# Mutating a minibinder against methenyltetrahydrofolate cyclohydrolase

A protein surface that mixes greasy side chains with charged ones poses a chemical problem: a binder must cover the first without stripping water from the second and leaving them unpartnered. The site here, on methenyltetrahydrofolate cyclohydrolase from unclassified Bacillota, was a largely helical surface of this kind. All structures and binding effects described below were computed, and none was measured.

Target sequence: MIKDMTLDMYCELLASDEPTIGGGTAAAITGAMAASLVMMVANLSIGKKKYLEHEPVFQDVLGKMRDIQQLLLDKADEDKASFEAVMQAFRLPKSNPDEILDRNAAIEDATKTATLVPLSVAMWAIEVVKSAILVIEYGNINARSDGLVGAQLASTCFISAIYNVRTNLITISDQDFVSEINEKVTTAISQMNVFESMWKKFTG

Starting minibinder, 75 residues: GKKSSKELAAEFRKNAEEKLAKYLETHNFSEEEKKKLREYFAKALDFLSDMPFPGKPSEDQFEGLVDYAKEQVKQ

Folding the sequences together gives this model.
């Protein structure tokens, strides 16, 4: 489990020639760290008279971000496993026309599955940015910079995951699948542009 | 009184759009630009519709929404 590694061990593998530990795992872990910073700001806001009006919002943020934090840590291993499945499909026999057809179908099916993992990471990153906006606007002013780092890390998680989605789409021949995923990506980017305009006002 | 999440969201949209109308009256935009600004601003509000804001945008929130809409019109 990637989440059980020390930071030193993970960074060493990330910098190596290990084919299963790459940018997709890094994006997911970045998103988990973003969720953690949003929770930090919420925790520093709860129980404070100055922020009492918004305490139900902070409690909801804590619960939601705890789930997303753990989900994104698990997505790092799902990303690794999805890449392993693509590699296994490439190892299938190719000695005759029937084997070549079956191998190509298996590669495409595995690549479609591998595309859905970073797409999911991008969608969860959107939810992290939405919660970041709330704690930046209404939360403890002394922790606002940590909220801004959280928002920036979630935005980085989002776009990094989108890069991986687009890379996987390059080799997929099923144009209905490609069109569906591209439409979701276009909508998601539009959402993130709005959300970025909401929190970047505070970077002054 | 207590207002529901739906009532607060409807109030936020109404108040944001009223503030935009006044902003457009006091700034120098063409009628085509005003139409596009209203469209992009409304789309931004759709993306915010599930967020637990009070029934009125803050000045920073309104400025962010306007800046978003203006950037979209430039493209």
């Amino acid at each position: 489990m990637i989440k059980d590694m020390t930071l030193d061990m993970y960074c060493e593998l990330l910098a190596s020639d290990e084919p299963t530990i790459g940018g997709g795992t890094a994006a997911a872990i970045t998103g988990a760290m973003a969720a953690s910073l949003v929770m930090m700001v919420a925790n520093l806001s709860i129980g404070k008279k100055k922020y009492l009006e918004h305490e139900p919002v902070f409690q909801d943020v804590l619960g939601k971000m705890r789930d997303i934090q753990q989900l994104l840590l698990d997505k790092a291993d799902e990303d690794k496993a999805s890449f392993e499945a693509v590699m296994q499909a490439f190892r299938l026999p190719k000695s005759n026309p029937d084997e070549i057809l079956d191998r190509n179908a298996a590669i495409e099916d595995a690549t479609k599955t591998a595309t859905l993992v970073p797409l999911s990471v991008a969608m969860w990153a959107i939810e992290v940015v939405k919660s970041a906006i709330l704690v930046i606007e209404y939360g403890n002013i002394n922790a606002r910079s940590d909220g801004l780092v959280g928002a920036q890390l979630a935005s980085t998680c989002f776009i990094s995951a989108i890069y991986n989605v687009r890379t996987n789409l390059i080799t997929i021949s099923d144009q209905d699948f490609v069109s569906e995923i591209n439409e979701k990506v276009t909508t998601a980017i539009s959402q993130m542009n709005v959300f970025e305009s909401m929190w970047k006002k505070f970077t002054g | 009184g207590k207002k529901s999440s739906k009532e607060l969201a409807a109030e936020f949209r109404k108040n944001a759009e009223e503030k935009l109308a006044k902003y457009l009256e006091t700034h120098n935009f063409s009628e085509e630009e005003k139409k596009k600004l209203r469209e992009y601003f409304a789309k931004a509000l759709d993306f915010l519709s599930d967020m637990p804001f009070p029934g009125k945008p803050s000045e920073d929130q309104f400025e962010g929404l306007v800046d978003y809409a203006k950037e979209q019109v430039k493209q």

The binder's second helix lay against target Val194, Phe195 and Met198. The following loop covered target Ile133, Leu134 and Tyr138, and the third helix met target Glu137, Lys201 and Phe202. Each step mutated the parent sequence, meaning the best design up to that point.

## Step 1: L48I

Introduced into the binder, L48I gave an improved predicted affinity. In helix 2, Leu48 had touched target Phe195 and Met198, whereas isoleucine, which branches nearer the backbone, reached only Phe195. Binder Gln61 gained a hydrogen bond to target Glu137, although some packing elsewhere was lost, so the benefit may have been indirect. L48I was carried forward.

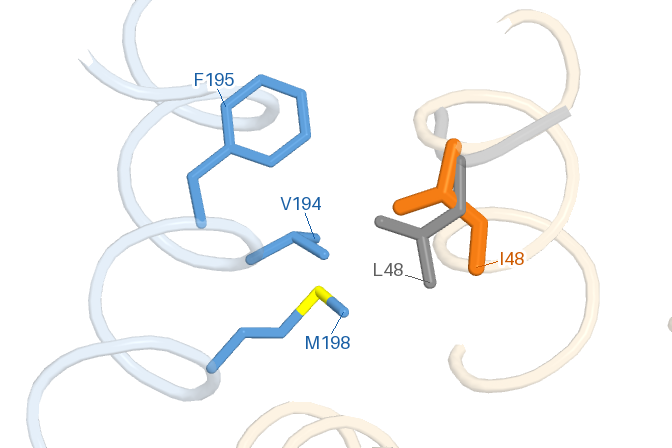
L48I, with the old side chain in gray, the new one in orange, and target Val194, Phe195 and Met198 in blue. These views use one predicted model apiece and draw its polar contacts as dashes; the text goes by what most predictions agree on, which may be fewer bonds.

## Step 2: Q61H

As I read the prediction, Q61H was a large loss for binding. Gln61, in helix 3, had hydrogen-bonded to target Glu137 and Tyr138. Histidine rested against both, and against target Ile133 and Met198, but formed neither bond. Its rigid ring probably could not place polar atoms where the flexible amide had.

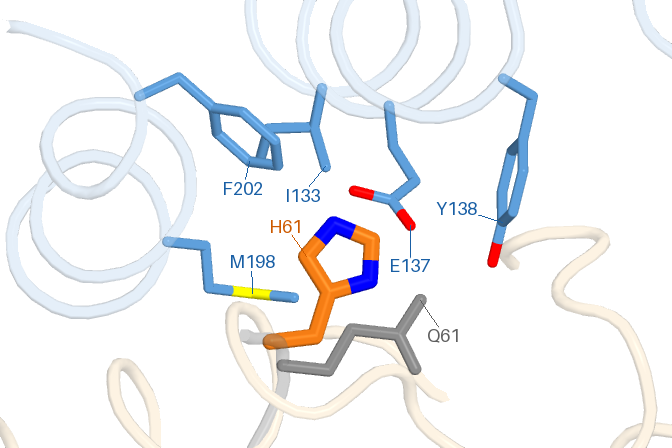
Q61H among target Ile133, Glu137, Tyr138 and Met198.

## Step 3: F47Y, D50E, P52Q and L65A

This variant was one to drop, predicted to bind far worse. In the parent sequence, Phe47 lay on target Val194, loop residue Asp50 paired with target Lys130, Pro52 met target Val57 and Leu134, and Leu65 only grazed the site. The mutant could not be placed reliably, so no single mutation could be blamed.

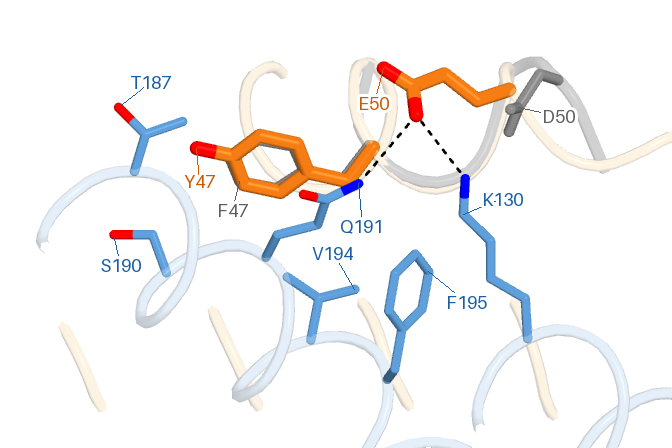
F47Y and D50E with target Lys130, Ser190, Gln191 and Val194.

## Step 4: D60K

With D60K in the binder, the computed affinity improved. Asp60, in helix 3, had touched target Phe202 while sitting near the like charge of target Glu137. Lysine kept the Phe202 contact, lay along target Lys201 and hydrogen-bonded to its backbone. Relief of repulsion and the added contacts plausibly outweighed the loss of binder Glu63's salt bridge to Lys201. D60K joined the parent sequence.

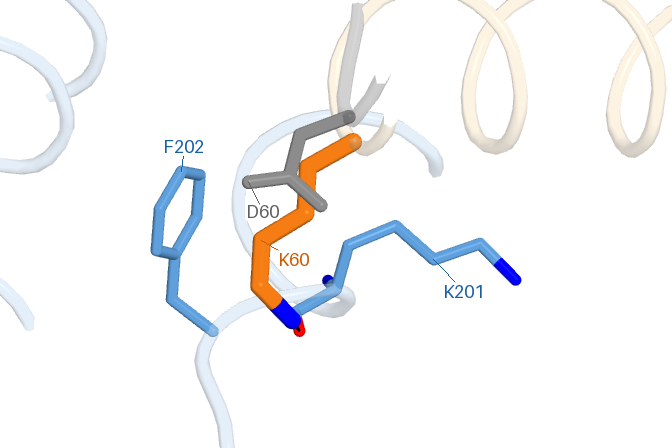
D60K beside target Lys201 and Phe202.

## Step 5: F53V

The way I saw it, F53V was a severe loss for predicted binding. From the loop, Phe53 had spanned target Ile133, Leu134, Tyr138 and Met198. Valine made no lasting contact with the target. Though also hydrophobic, it was apparently too short to reach this patch.

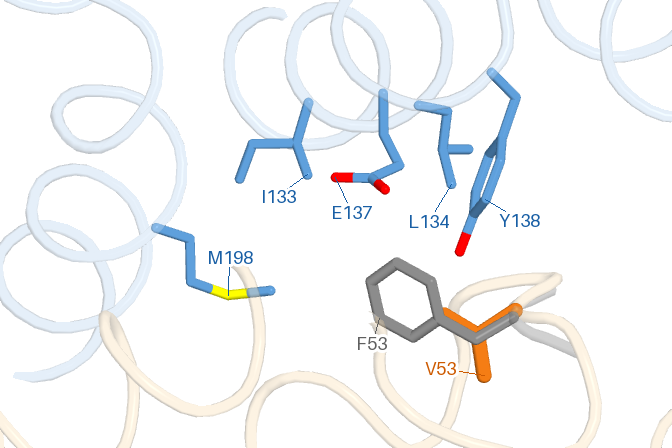
F53V facing target Ile133, Leu134, Tyr138 and Met198.

## Step 6: P52F, K60A, G64A and Y68W

This variant was set aside, with weaker modelled binding. In the loop, Phe52 kept proline's contact with target Val57 but left target Leu134. In helix 3, Ala60 lost the bond to target Lys201, Ala64 added packing against target Ser197, Met198 and Lys201, and Trp68 kept tyrosine's partners. The losses may have outweighed the additions, but the effects could not be separated.

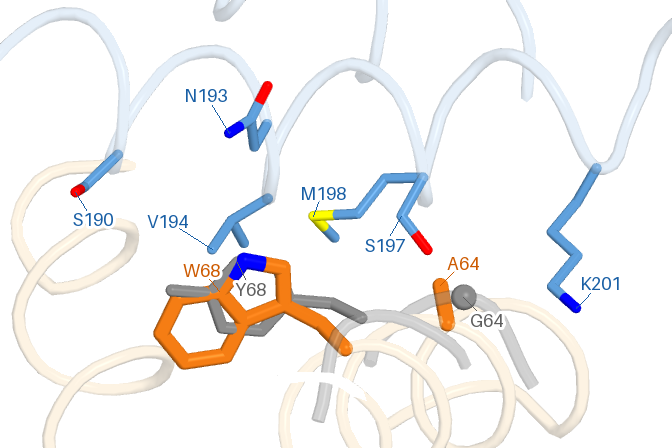
Y68W and G64A with target Asn193, Val194, Ser197, Met198 and Lys201.

## Step 7: E25A

Introducing E25A left the predicted affinity essentially conserved. Neither glutamate nor alanine at this helix 1 position made a persistent target contact, so the charge presumably mattered little to the interface. The parent sequence kept Glu25.

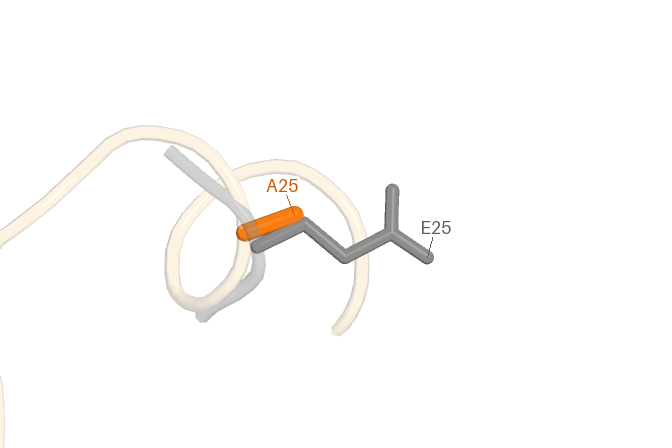
E25A, with no target residue near enough to draw.

## Step 8: M51L, K60P, Q61Y and D67N

By my reading, this set was a heavy loss for computed binding. In the loop, Leu51 lacked methionine's contact with target Ile133. In helix 3, Pro60 gave up the hydrogen bond to target Lys201, and neutral Asn67 gave up the salt bridge to it. Tyr61 bonded to the backbone of target Ile133 in place of Glu137 and Tyr138. The combined polar losses were a likely cause, and proline may also have strained the helix.

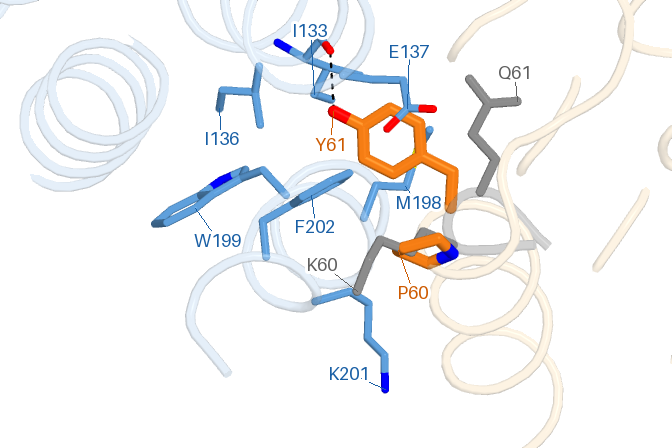
Q61Y and K60P near target Ile133, Glu137, Lys201 and Phe202.

## Step 9: A44E

The A44E variant was a discard, expected to bind much worse. Ala44, in helix 2, had set its methyl group against target Val194. No dependable complex emerged for the mutant, but a larger, charged side chain would plausibly fit poorly against that nonpolar surface.

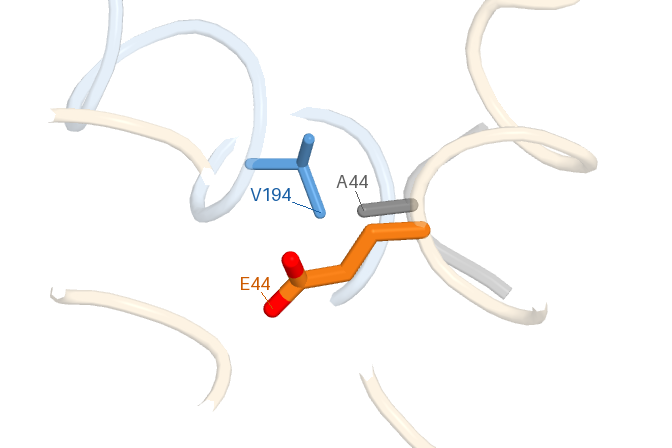
A44E next to target Val194.

## Step 10: F47Q, F53W, E63K and G64T

Introduced together, these mutations sharply compromised the predicted affinity. Phe47 and Phe53 had supplied aromatic packing, Glu63 had touched target Lys201, and the Gly64 backbone had bonded to target Ser197. Extra bulk at binder positions 53 and 64, or a positive charge beside Lys201, might have interfered. With the mutant's placement uncertain, contacts could not settle the question.

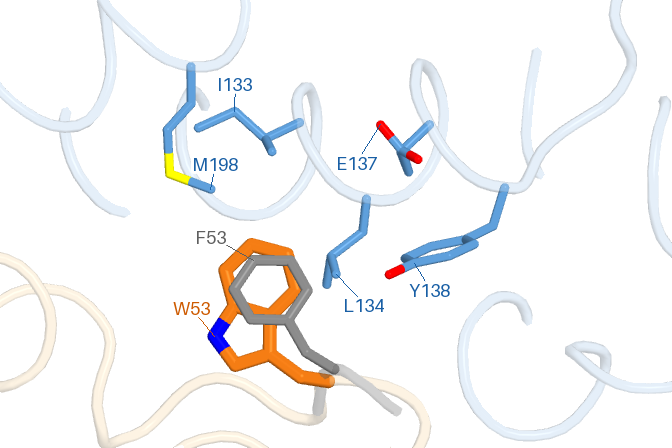
F53W with target Ile133, Leu134, Tyr138 and Met198.

## Step 11: K6E, A21E, F47Y and I48V

I took this combination as a gain for predicted binding. In helix 2, Tyr47 preserved phenylalanine's packing against target Ser190, Gln191 and Val194 and added a hydrogen bond to Ser190. Val48 touched target Met198 as well as Phe195. Positions 6 and 21, in helix 1, stayed out of the interface. The helix 2 changes seemed the likelier contributors, though neither was isolated. All four mutations entered the parent sequence.

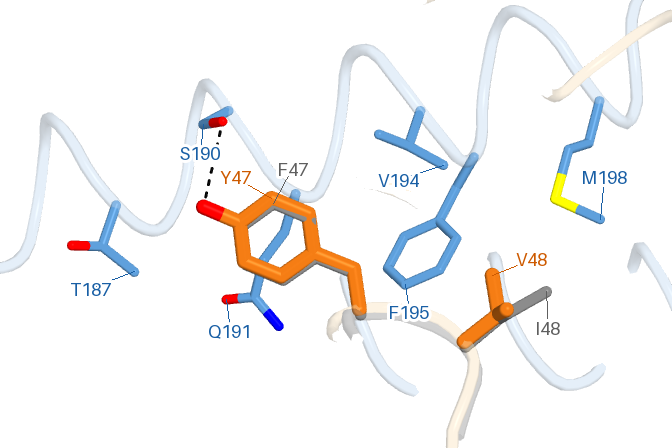
F47Y and I48V against target Ser190, Gln191, Val194, Phe195 and Met198.

## Step 12: Q61Y

The Q61Y variant was rejected, with poorer predicted binding. Tyrosine again traded glutamine's hydrogen bonds to target Glu137 and Tyr138 for a bond to the backbone of target Ile133, and binder Ser58 also lost its bond to Glu137. As with histidine, broader packing by a ring apparently did not repay the loss of this polar network.

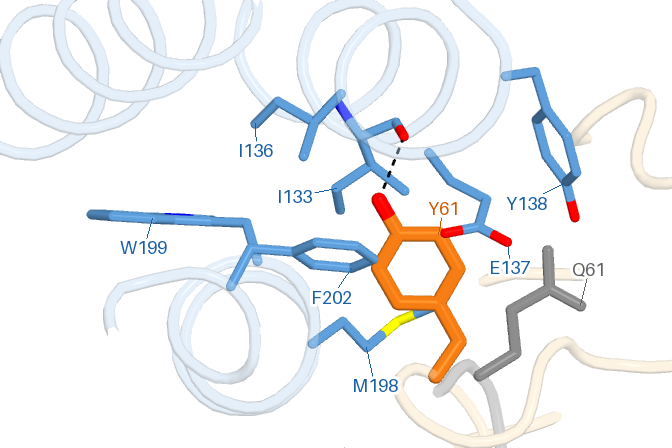
Q61Y among target Ile133, Glu137, Tyr138, Met198 and Phe202.

## Step 13: Y47S

Placed in the binder, Y47S gave about the same computed affinity. Serine left target Ser190 and Gln191 but touched target Val194 and Phe195, while binder Tyr68 picked up a hydrogen bond to Ser190. That compensation may explain why the ring was dispensable. The parent sequence retained Tyr47.

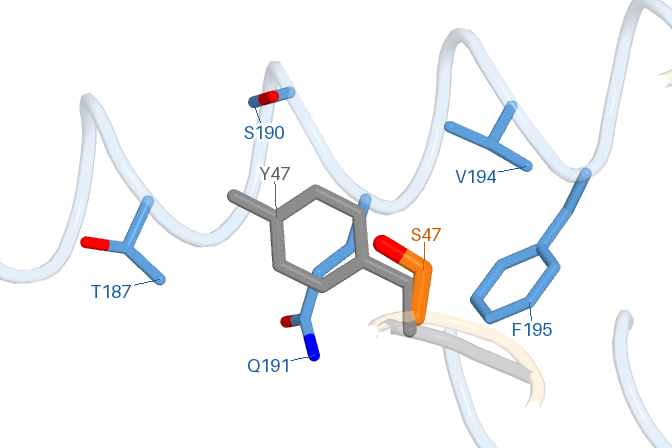
Y47S beside target Ser190, Gln191, Val194 and Phe195.

## Step 14: K19L, Y47F, V48L and Y68W

To my eye, this set was a loss for modelled binding. Phe47, lacking the hydroxyl, lost the hydrogen bond to target Ser190. Leu48 and Trp68 kept their predecessors' partners, and position 19, in helix 1, remained outside the interface. Restoring the starting residues at 47 and 48 may have undone the gain of step 11, but the accompanying mutations left that uncertain.

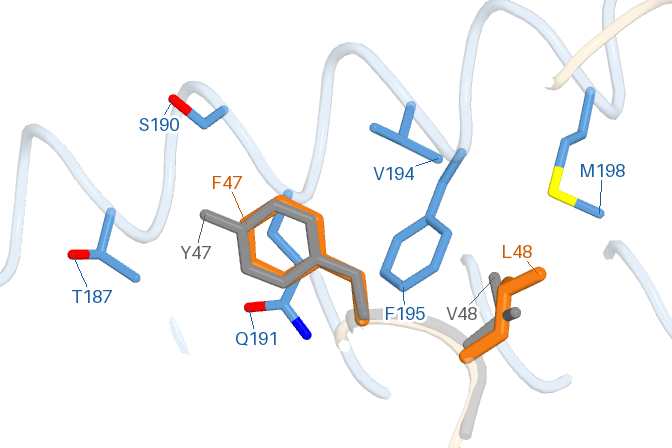
Y47F and V48L with target Ser190, Val194, Phe195 and Met198.

## Step 15: F53V

The F53V variant of the updated parent sequence was dropped, predicted to bind far worse. Phe53 had covered target Leu134, Tyr138 and Met198, whereas valine only brushed Leu134. Binder Gln61 also lost its bond to target Glu137. The same outcome in two backgrounds strengthened the inference that this loop position needed phenylalanine's reach.

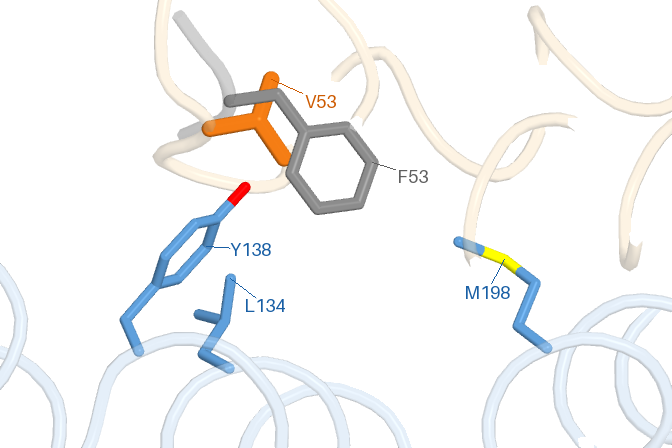
F53V facing target Leu134, Tyr138 and Met198.

## Step 16: D50S, M51E, F53I and D67N

Once these mutations were introduced, the expected affinity was badly compromised. Asp50 and Asp67 had formed salt bridges with target Lys130 and Lys201, respectively, while Met51 and Phe53 had covered the patch around target Leu134. No trustworthy bound arrangement was found. Removing those charge pairs while placing a carboxylate on a greasy surface was a plausible but untested explanation.

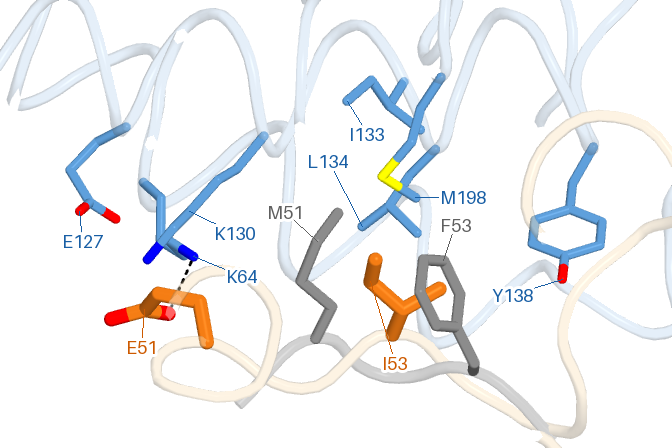
M51E and F53I near target Lys130, Ile133, Leu134 and Tyr138.

## Step 17: Y47G, D50S, P54I and E63D

As I saw it, this combination was a large loss for predicted binding. Gly47 replaced tyrosine's contacts with a backbone hydrogen bond to target Gln191, and Ser50 reduced the salt bridge with target Lys130 to a hydrogen bond. Ile54 lost proline's faint contacts, while Asp63 still touched target Lys201. Lost packing, weaker charge pairing and glycine's tendency to loosen helices could each have contributed.

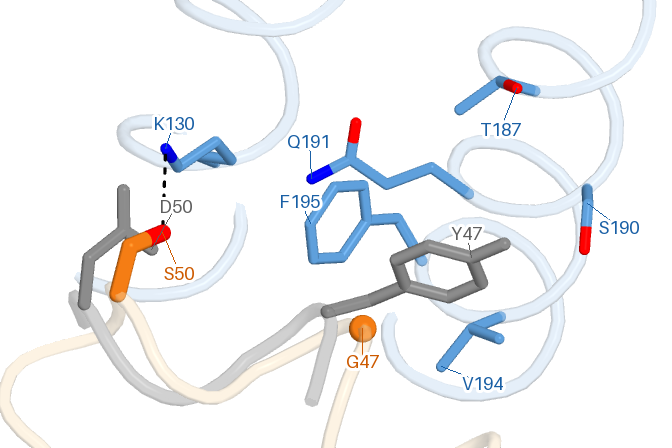
Y47G and D50S with target Lys130, Ser190, Gln191 and Val194.

## The final design: K6E, A21E, F47Y, L48V and D60K

The best design came from step 11, with position 48 having passed through isoleucine to valine. It was predicted to bind far better than the start, and its interface was modelled with confidence.

Final sequence: GKKSSEELAAEFRKNAEEKLEKYLETHNFSEEEKKKLREYFAKALDYVSDMPFPGKPSEKQFEGLVDYAKEQVKQ

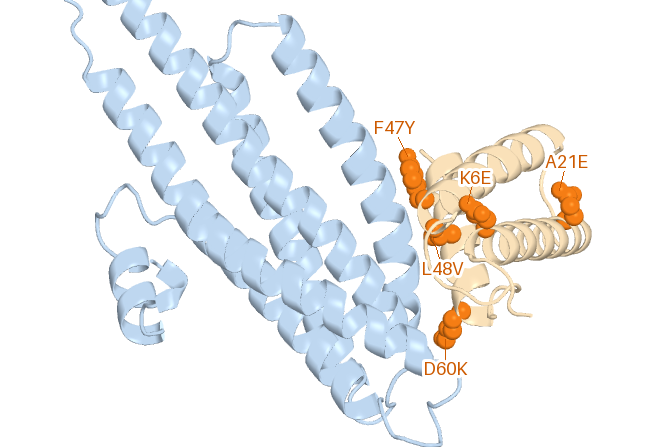
The final complex, with the target in pale blue, the binder in pale orange, and side chains that differ from the start as orange spheres.

## What this target wanted from a binder

The predictions most clearly favored phenylalanine at binder position 53, reaching target Leu134, Tyr138 and Met198, and glutamine at 61, hydrogen-bonding to target Glu137 and Tyr138. At position 60, lysine was preferred to an aspartate lying close to target Glu137.

Along helix 2, they favored small, nonpolar Ala44 against target Val194 and a beta-branched residue at 48 against target Phe195. Position 47 accepted tyrosine or serine, with target Ser190 finding a hydrogen-bond partner in either case. The best design also kept Met51 and Pro52 on target Leu134, and Asp50 and Asp67 paired with target Lys130 and Lys201, although these binder positions were only ever mutated in combinations.

The predictions argued against glutamate at 44, a short side chain such as valine at 53, and histidine or tyrosine at 61, where touching more of the target came at the cost of well-placed hydrogen bonds.